Changing a minibinder against a PA2169 family four-helix-bundle protein

The starting design is a helical minibinder of 84 residues that lays its first and third helices against the target, a PA2169 family four-helix-bundle protein from Catalimonadaceae. All the structures and binding effects described here come from computation, not from measurement.

Target sequence: METNKQAIKILNELLKKNYDAIRGYYEAAENVRSSLLASFLEQNAEIRQGYAEEIMDEVYALNGEPVESTSLASNLHRAWINLKTAIVNDKEEAVLEECIRGEKAALDDYEKALMNESLPITTMELLEEQRDQIAATLDELRSMEEAVD

Starting binder sequence: MLTREERRIRRIIRQLKRRVRMLMAALKKSDSEEAKELIKLLEEALKILRKAAKSGKMTPDEYEKVKKIQAKAFELVKELLKEE

Here is the predicted structure of the unmutated complex.
């Protein structure tokens, strides 16, 4: 019971960050000139939506309530704050750099969450899987940034 | 009642399907014959993943085949992006 409440809190914190990433990726995709890059960024939003859905399912399995995406919409999270500036400058490399920053922040957030010794095994396995996928996405973004450079 | 391993495999299958669809959508923006060939391979990968989703099981050979196709498709996406 006590460990479930801690896990639910951690999962909801990561859920909020995944909602921010979803919005960040869709906004980035709408504002790049390359249709290939736009499609890639849009799909990263879809992948993050998959993470959010998995987190919500875990919160429900622990008898918690997932946070809603709309209740926090007034303020963008710090990890994506410079995306608007990159878009205004119309530089696809700069947009990718902000996505890289967002994924680096997410990787750090997941690793911090995994340091919690009281997570249920199902929560730990879920977050390890998502962390590994975030690391892979980060590598892909770095490759894409190099390709546009 | 799903076991821990069955939950893990189903998550993996869902994520692989999302990535295959992403690569297909990106490559459909290109008229190149290489992109058309990769789209056919991605369709094959999607068939593997749909079958795995129904059974809740995927062999290591099926997993590696899907990953290999994804890697090839991602490399072509990067090459096409450089040409823009």
């Amino acid at each position: 019971m006590e460990t479930n409440k801690q896990a639910i809190k951690i999962l909801n914190e990561l859920l909020k960050k995944n909602y921010d990433a979803i919005r960040g990726y869709y906004e980035a995709a709408e504002n790049v000139r390359s249709s290939l890059l736009a499609s890639f960024l849009e799909q990263n939003a879809e992948i993050r939506q998959g993470y959010a859905e998995e987190i919500m399912d875990e919160v429900y399995a622990l008898n918690g309530e997932p946070v809603e995406s709309t209740s926090l919409a007034s303020n963008l999270h710090r990890a994506w704050i410079n995306l608007k500036t990159a878009i205004v400058n119309d530089k696809e490399e700069a947009v990718l750099e902000e996505c890289i920053r967002g994924e680096k922040a997410a990787l750090d957030d997941y690793e911090k969450a995994l340091m919690n010794e009281s997570l249920p095994i199902t929560t730990m396995e879920l977050l390890e899987e998502q962390r590994d996928q975030i690391a892979a996405t980060l590598d892909e973004l770095r490759s894409m940034e190099e390709a546009v450079d | 009642m799903l076991t821990r391993e069955e939950r893990r495999i189903r998550r993996i299958i869902r994520q692989l399907k999302r990535r295959v669809r992403m690569l297909m959508a990106a490559l459909k923006k290109s008229d190149s014959e290489e992109a058309k060939e990769l789209i056919k391979l991605l369709e094959e990968a999607l068939k593997i993943l749909r079958k795995a989703a129904k059974s809740g099981k995927m062999t290591p050979d099926e997993y590696e085949k899907v990953k290999k196709i994804q890697a090839k498709a991602f490399e072509l996406v990067k090459e096409l992006l450089k040409e823009e």

The binder's first helix presents a row of arginines to an acidic stretch of the target that includes Glu53, Glu54, Glu125, Glu129 and Glu140. Its third helix meets a more hydrophobic area around the target's Leu36, Phe40 and Met144. Each step changes the parent, meaning the best binder so far, and is judged against it.

Does Arg19Glu make the binder bind the target better? No, predicted binding is far worse. In the parent, Arg19 rests against the target's Ile47, hydrogen-bonds to Thr137 and forms a salt bridge with Glu140. The variant cannot be placed with confidence. Glutamate would bring a negative charge up to Glu140, probably turning attraction into repulsion.

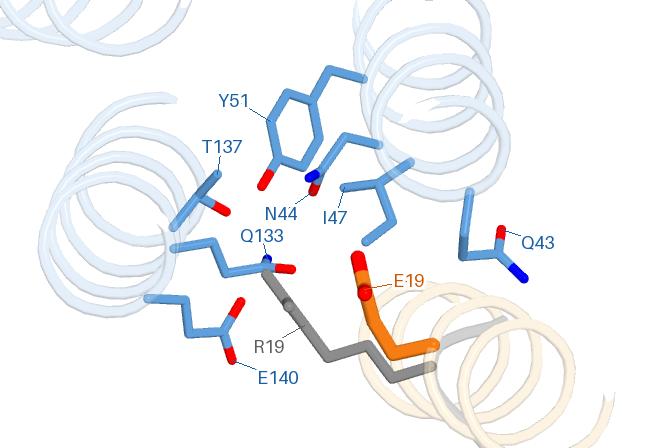
Arg19Glu, laid onto the parent's pose near the target's Ile47, Thr137 and Glu140, with the old side chain gray, the new one orange and target residues blue. The close-ups each come from a single predicted structure, whose polar contacts are dashed; the text goes by what most predictions agree on, which may be fewer bonds.

Does Gln15Asn improve binding? No, it is predicted to make binding worse. Gln15 lies against the target's Tyr51 and Gln133 and hydrogen-bonds to Glu54. Asparagine, one carbon shorter, keeps Gln133 but gives up Tyr51 and bonds to Glu129 instead of Glu54. Nearby arginines also change partners, with the binder's Arg11 losing its salt bridge to Glu129. Glutamine's reach seems to suit this polar network better.

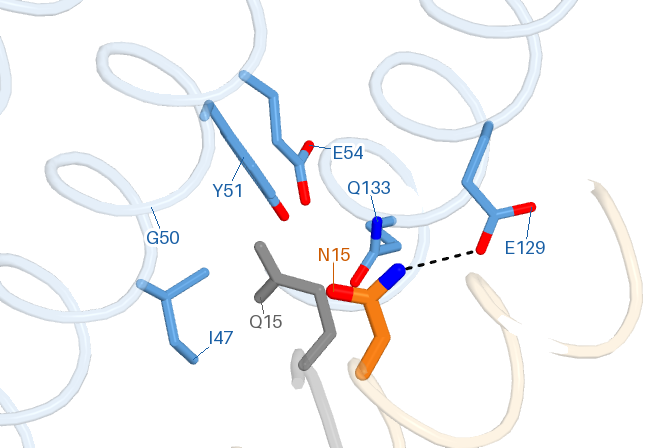
Gln15Asn, with the target's Tyr51, Glu54, Glu129 and Gln133.

Are Phe74Leu and Glu84Lys together a help, a hindrance or neither? A large hindrance, by prediction. The parent's Phe74 sits among the target's Phe40, Glu140, Ser143 and Met144, while Glu84, at the binder's tail, hydrogen-bonds to Ser34. No reliable pose emerges for the variant. Losing the ring and reversing the charge could each matter, and this step cannot separate them.

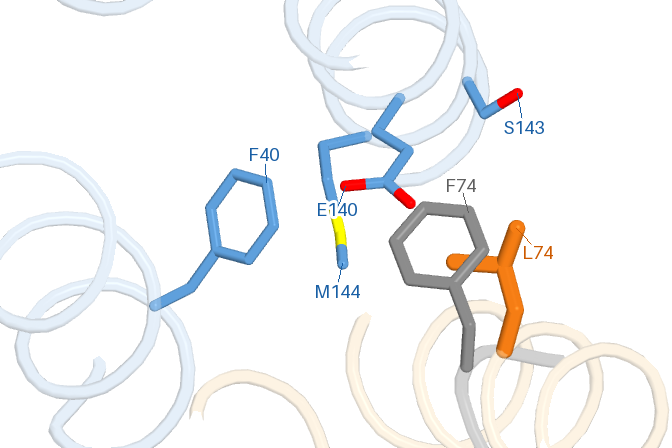
Phe74Leu, with the target's Phe40, Glu140, Ser143 and Met144.

Could Arg14Tyr with Phe74Gln strengthen binding? No, the pair is expected to weaken it greatly. Tyrosine cannot make Arg14's salt bridge with the target's Glu54, and glutamine puts a polar amide where Phe74 meets the target's Phe40 and Met144. The pose becomes uncertain, and either change, or both, may be responsible.

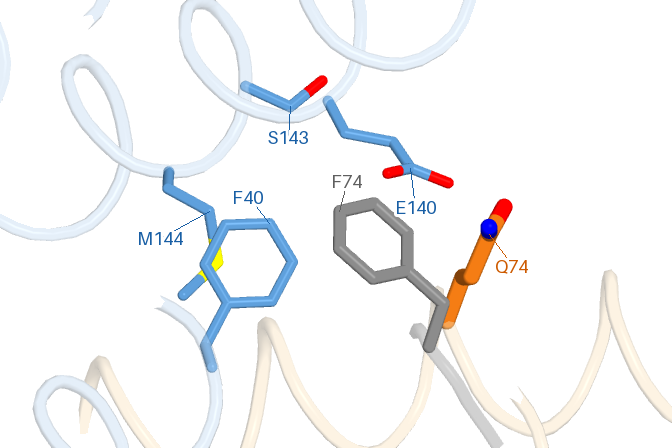
Phe74Gln, laid onto the parent's pose beside the target's Phe40, Glu140, Ser143 and Met144.

Does Glu84Gln make the binder stick better? No, predicted binding stays roughly where it is. Glutamine has about the same length as glutamate and keeps the hydrogen bond to the target's Ser34, so the negative charge appears dispensable. The parent retains Glu84.

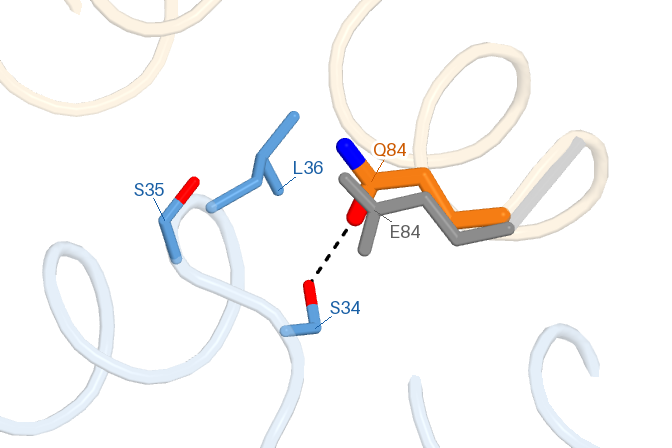
Glu84Gln, with the target's Ser34, Ser35 and Leu36.

Suppose Phe74Tyr is introduced: is binding predicted to drop? Yes, steeply. The only addition is a hydroxyl on the ring that nestles against the target's Phe40 and Met144, yet the binder no longer has a dependable pose. The site may lack room for that group, or may bury it without a hydrogen-bond partner.

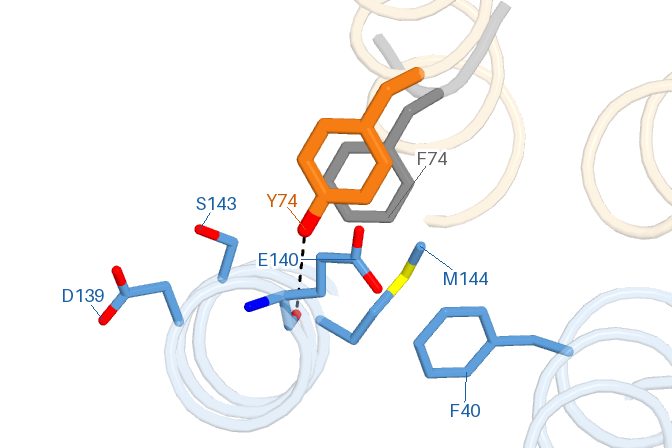
Phe74Tyr, with the target's Phe40, Asp139, Glu140, Ser143 and Met144.

Do Arg8Trp and Arg11His make the binder bind better? No, computed binding is far worse. In the parent, Arg8 leans on the target's Glu129, and Arg11 forms a salt bridge with that residue while touching Glu54 and Leu126. The variant's placement is unresolved. Removing positive charge from this acidic surface is a plausible cause, though neither change is tested alone.

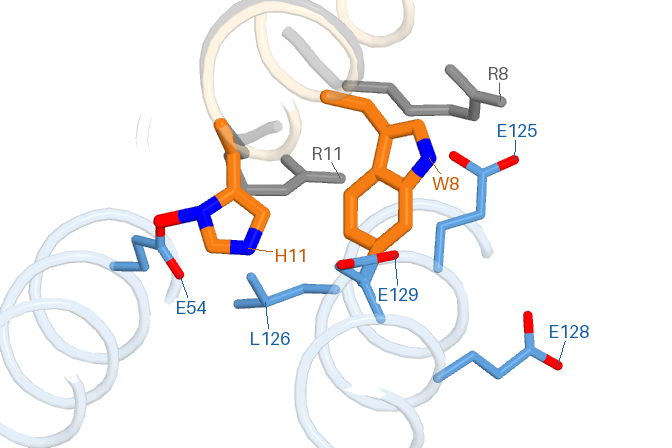
Arg8Trp and Arg11His, with the target's Glu54, Glu125, Leu126 and Glu129.

Does Arg18Trp improve binding? Yes, the predicted gain is large. Arg18 forms a salt bridge with the target's Glu53 and a hydrogen bond to the backbone of Glu46. Tryptophan trades these for packing against Ile47, Gly50, Tyr51 and Glu54. Glycine has no side chain, so Gly50 probably leaves a hollow that a broad ring can cover.

Nearby, the binder's Met22 gains contact with the target's Ile47, and its Gln15 leaves Tyr51 and gains a hydrogen bond to Gln133. The Trp18 design becomes the parent.

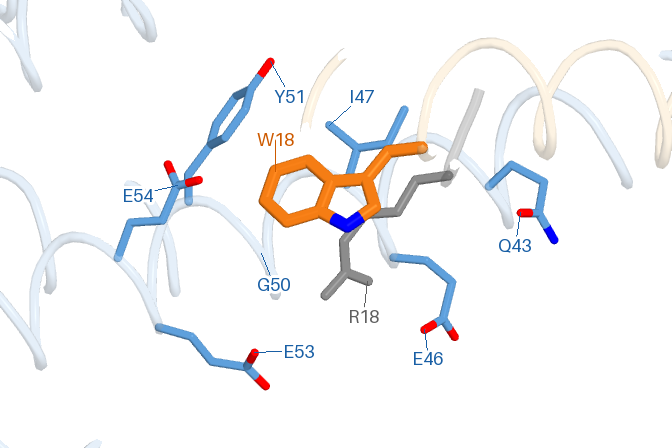
Arg18Trp, with the target's Glu46, Ile47, Gly50, Tyr51, Glu53 and Glu54.

Is Arg11Asp a help, a hindrance or neither? A severe hindrance, according to the prediction. Arg11 reaches across the target's Glu54 and Leu126 and pairs with Glu129, whereas the variant yields no trustworthy pose. Aspartate is short and shares the charge of those glutamates. The result fits the earlier step involving histidine and suggests a need for a long, positive side chain.

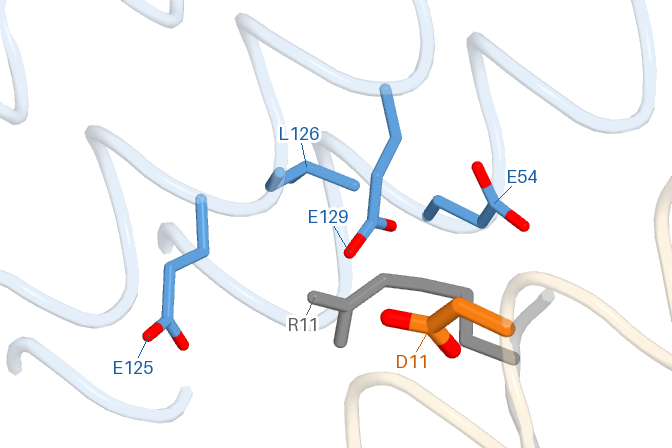
Arg11Asp, laid onto the parent's pose near the target's Glu54, Glu125, Leu126 and Glu129.

Could Arg19Ile with Glu84Ala boost binding? No, modelled binding falls sharply. Arg19's links to the target's Thr137 and Glu140 disappear, as does Glu84's bond to Ser34, and neither replacement holds a lasting contact. The binder shifts, its Arg4 leaving the target's Ile121 and Thr122 and pairing with Glu129. Lost polar anchors may explain the movement, but the share of each change is unknown.

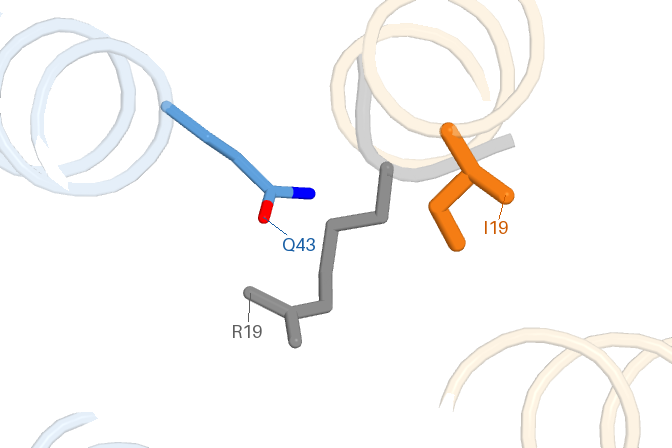
Arg19Ile, with the old binder laid onto the new pose near the target's Gln43.

Does Phe74Ile make the binder stick better? No, binding is predicted to be much worse, and the pose is again in doubt. Isoleucine is hydrophobic, but it is smaller and branched, and probably cannot match a flat ring against the target's Phe40 and Met144. Together with the tyrosine result, this points to a site that is particular about shape.

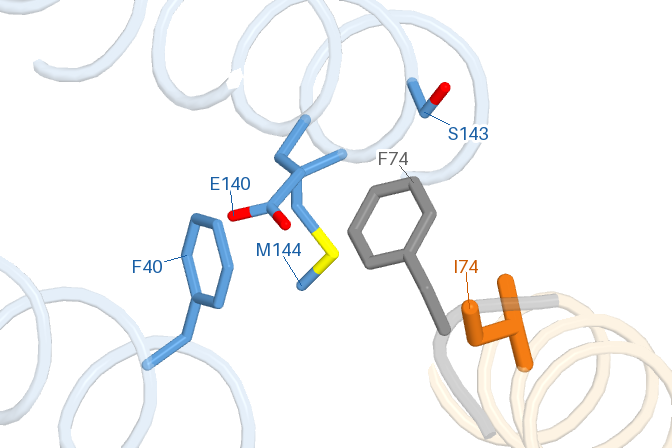
Phe74Ile, with the target's Phe40, Glu140, Ser143 and Met144.

Suppose Glu84Ser is introduced: is binding predicted to drop? Yes, by a wide margin. The hydrogen bond to the target's Ser34 goes, and serine finds no stable contact in its place. Since glutamine is tolerated, reach seems to count for more than charge, although a lost bond at the end of the chain does not fully explain so large a fall.

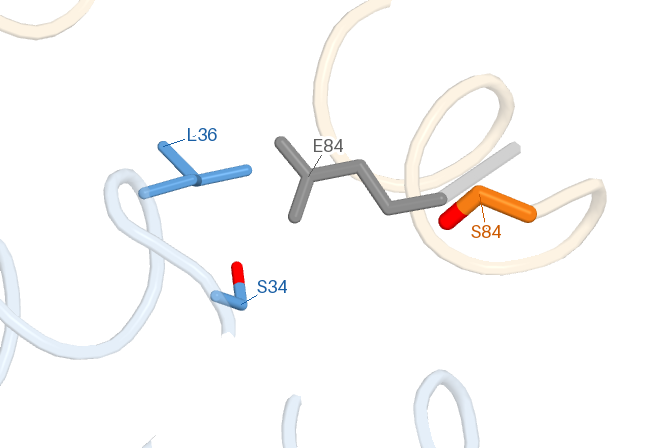
Glu84Ser, with the target's Ser34 and Leu36.

Does Lys29His make the binder bind better? Yes, predicted binding goes up. In the current parent, Lys29, on the first helix, lies against the target's Ser35, Leu36 and Ser39. Histidine keeps these contacts and adds a hydrogen bond to Ser35. A compact polar ring may suit these small hydroxyl side chains better than a flexible lysine does. His29 is carried forward.

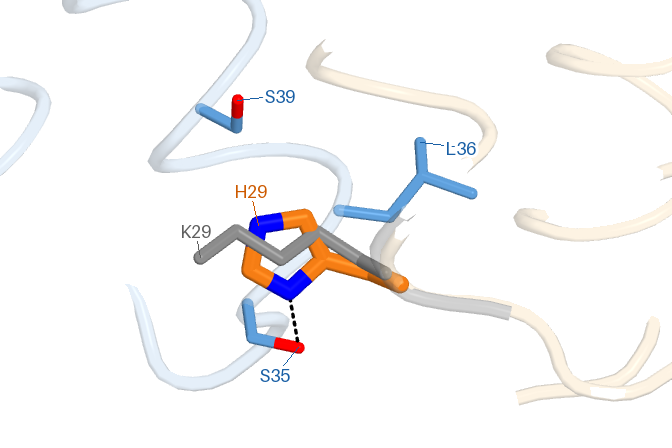
Lys29His, with the target's Ser35, Leu36 and Ser39.

Do Ala26Val and Lys78Val improve binding? Yes, the pair is predicted to improve it. Ala26 only grazes the target's Leu36 and Ser39, while valine settles against both and reaches Phe40. On the third helix, Lys78 rests on the target's Ser143, whereas Val78 just brushes Ser143 and Ala147.

Elsewhere, the binder's Leu81 gains contact with Ala147, its His29 loses Leu36, and its Ala25 loses a backbone hydrogen bond to Ser39. Fuller hydrophobic packing at position 26 is a plausible reason for the gain, but neither change is isolated. Both pass into the parent.

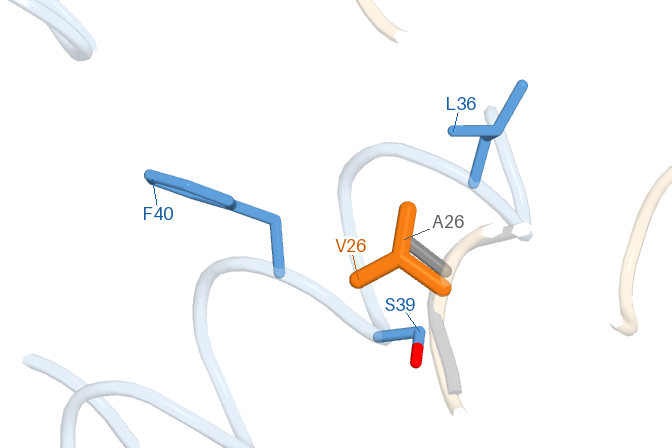
Ala26Val, with the target's Leu36, Ser39 and Phe40.

Is Ala25Ile a help, a hindrance or neither? Neither, as far as the prediction goes. Isoleucine touches the target's Gln43 just as alanine does, so the added bulk finds no new partner. The binder's His29 regains Leu36 and hydrogen-bonds to Ser39, with no evident net benefit. Ala25 stays.

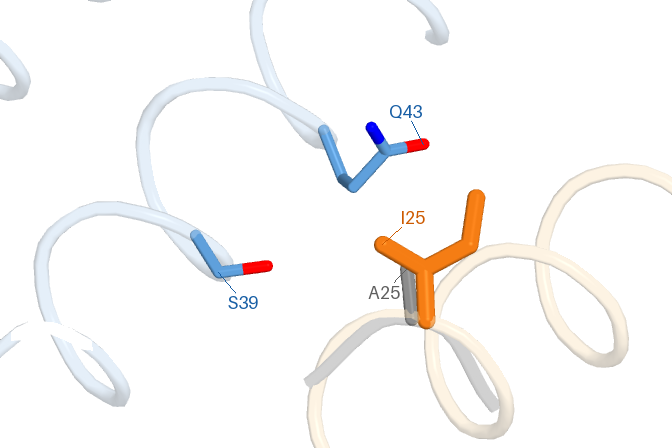
Ala25Ile, with the target's Ser39 and Gln43.

Could Met22Ala boost binding? No, it is expected to stay about level. Met22 spans the target's Phe40, Gln43 and Ile47, and alanine keeps only Gln43. The binder's Arg19, however, now packs against Ile47 and hydrogen-bonds to Tyr51, which may offset the loss. The parent keeps Met22.

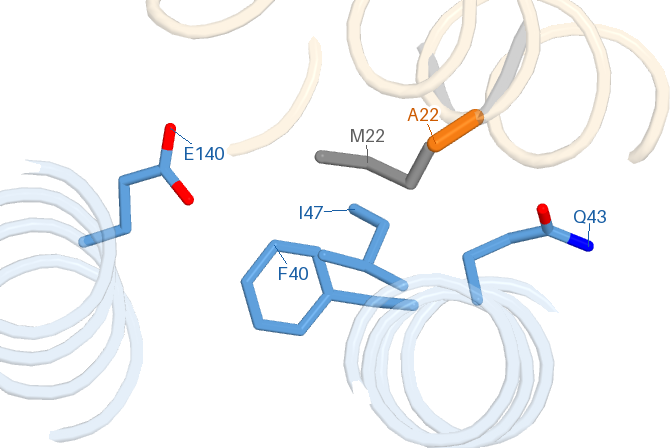
Met22Ala, with the target's Phe40, Gln43, Ile47 and Glu140.

The best design overall carries Arg18Trp, Ala26Val, Lys29His and Lys78Val. It is predicted to bind far better than the starting design, and its interface is modelled with confidence.

Final binder sequence: MLTREERRIRRIIRQLKWRVRMLMAVLKHSDSEEAKELIKLLEEALKILRKAAKSGKMTPDEYEKVKKIQAKAFELVVELLKEE

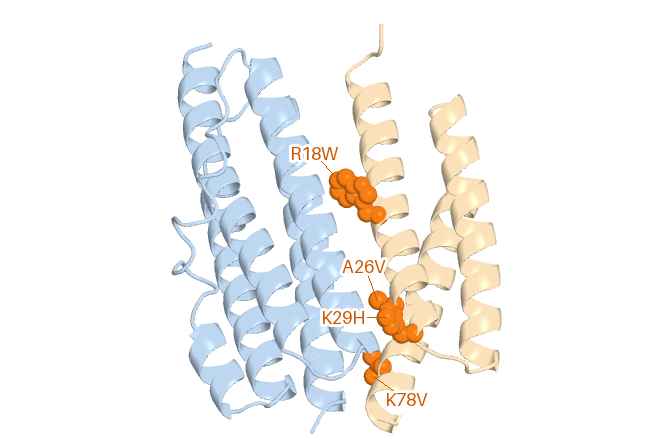
The whole final complex, with the target pale blue, the binder pale orange and the side chains that differ from the start as orange spheres.

For this target, the predictions favor positive charge facing the acidic stretch: arginine at binder position 11 for the target's Glu129 and at 19 for Glu140, with glutamine at 15 in the neighboring polar network. The binder's Arg4, Arg8 and Arg14 also meet target glutamates, though their individual worth is untested. Position 18 does far better with tryptophan over the target's Ile47, Gly50 and Tyr51 than with arginine.

Toward the other end of the site, the predictions favor phenylalanine at binder position 74 against the target's Phe40 and Met144, histidine at 29 beside Ser35, and glutamate or glutamine at 84 to reach Ser34. Valines at 26 and 78 are favored as a pair, while positions 22 and 25 tolerate the size changes tried. The choices they weigh against are acidic side chains at 11 or 19, shorter ones at 15 or 84, and replacing Phe74, even with a residue as similar as tyrosine.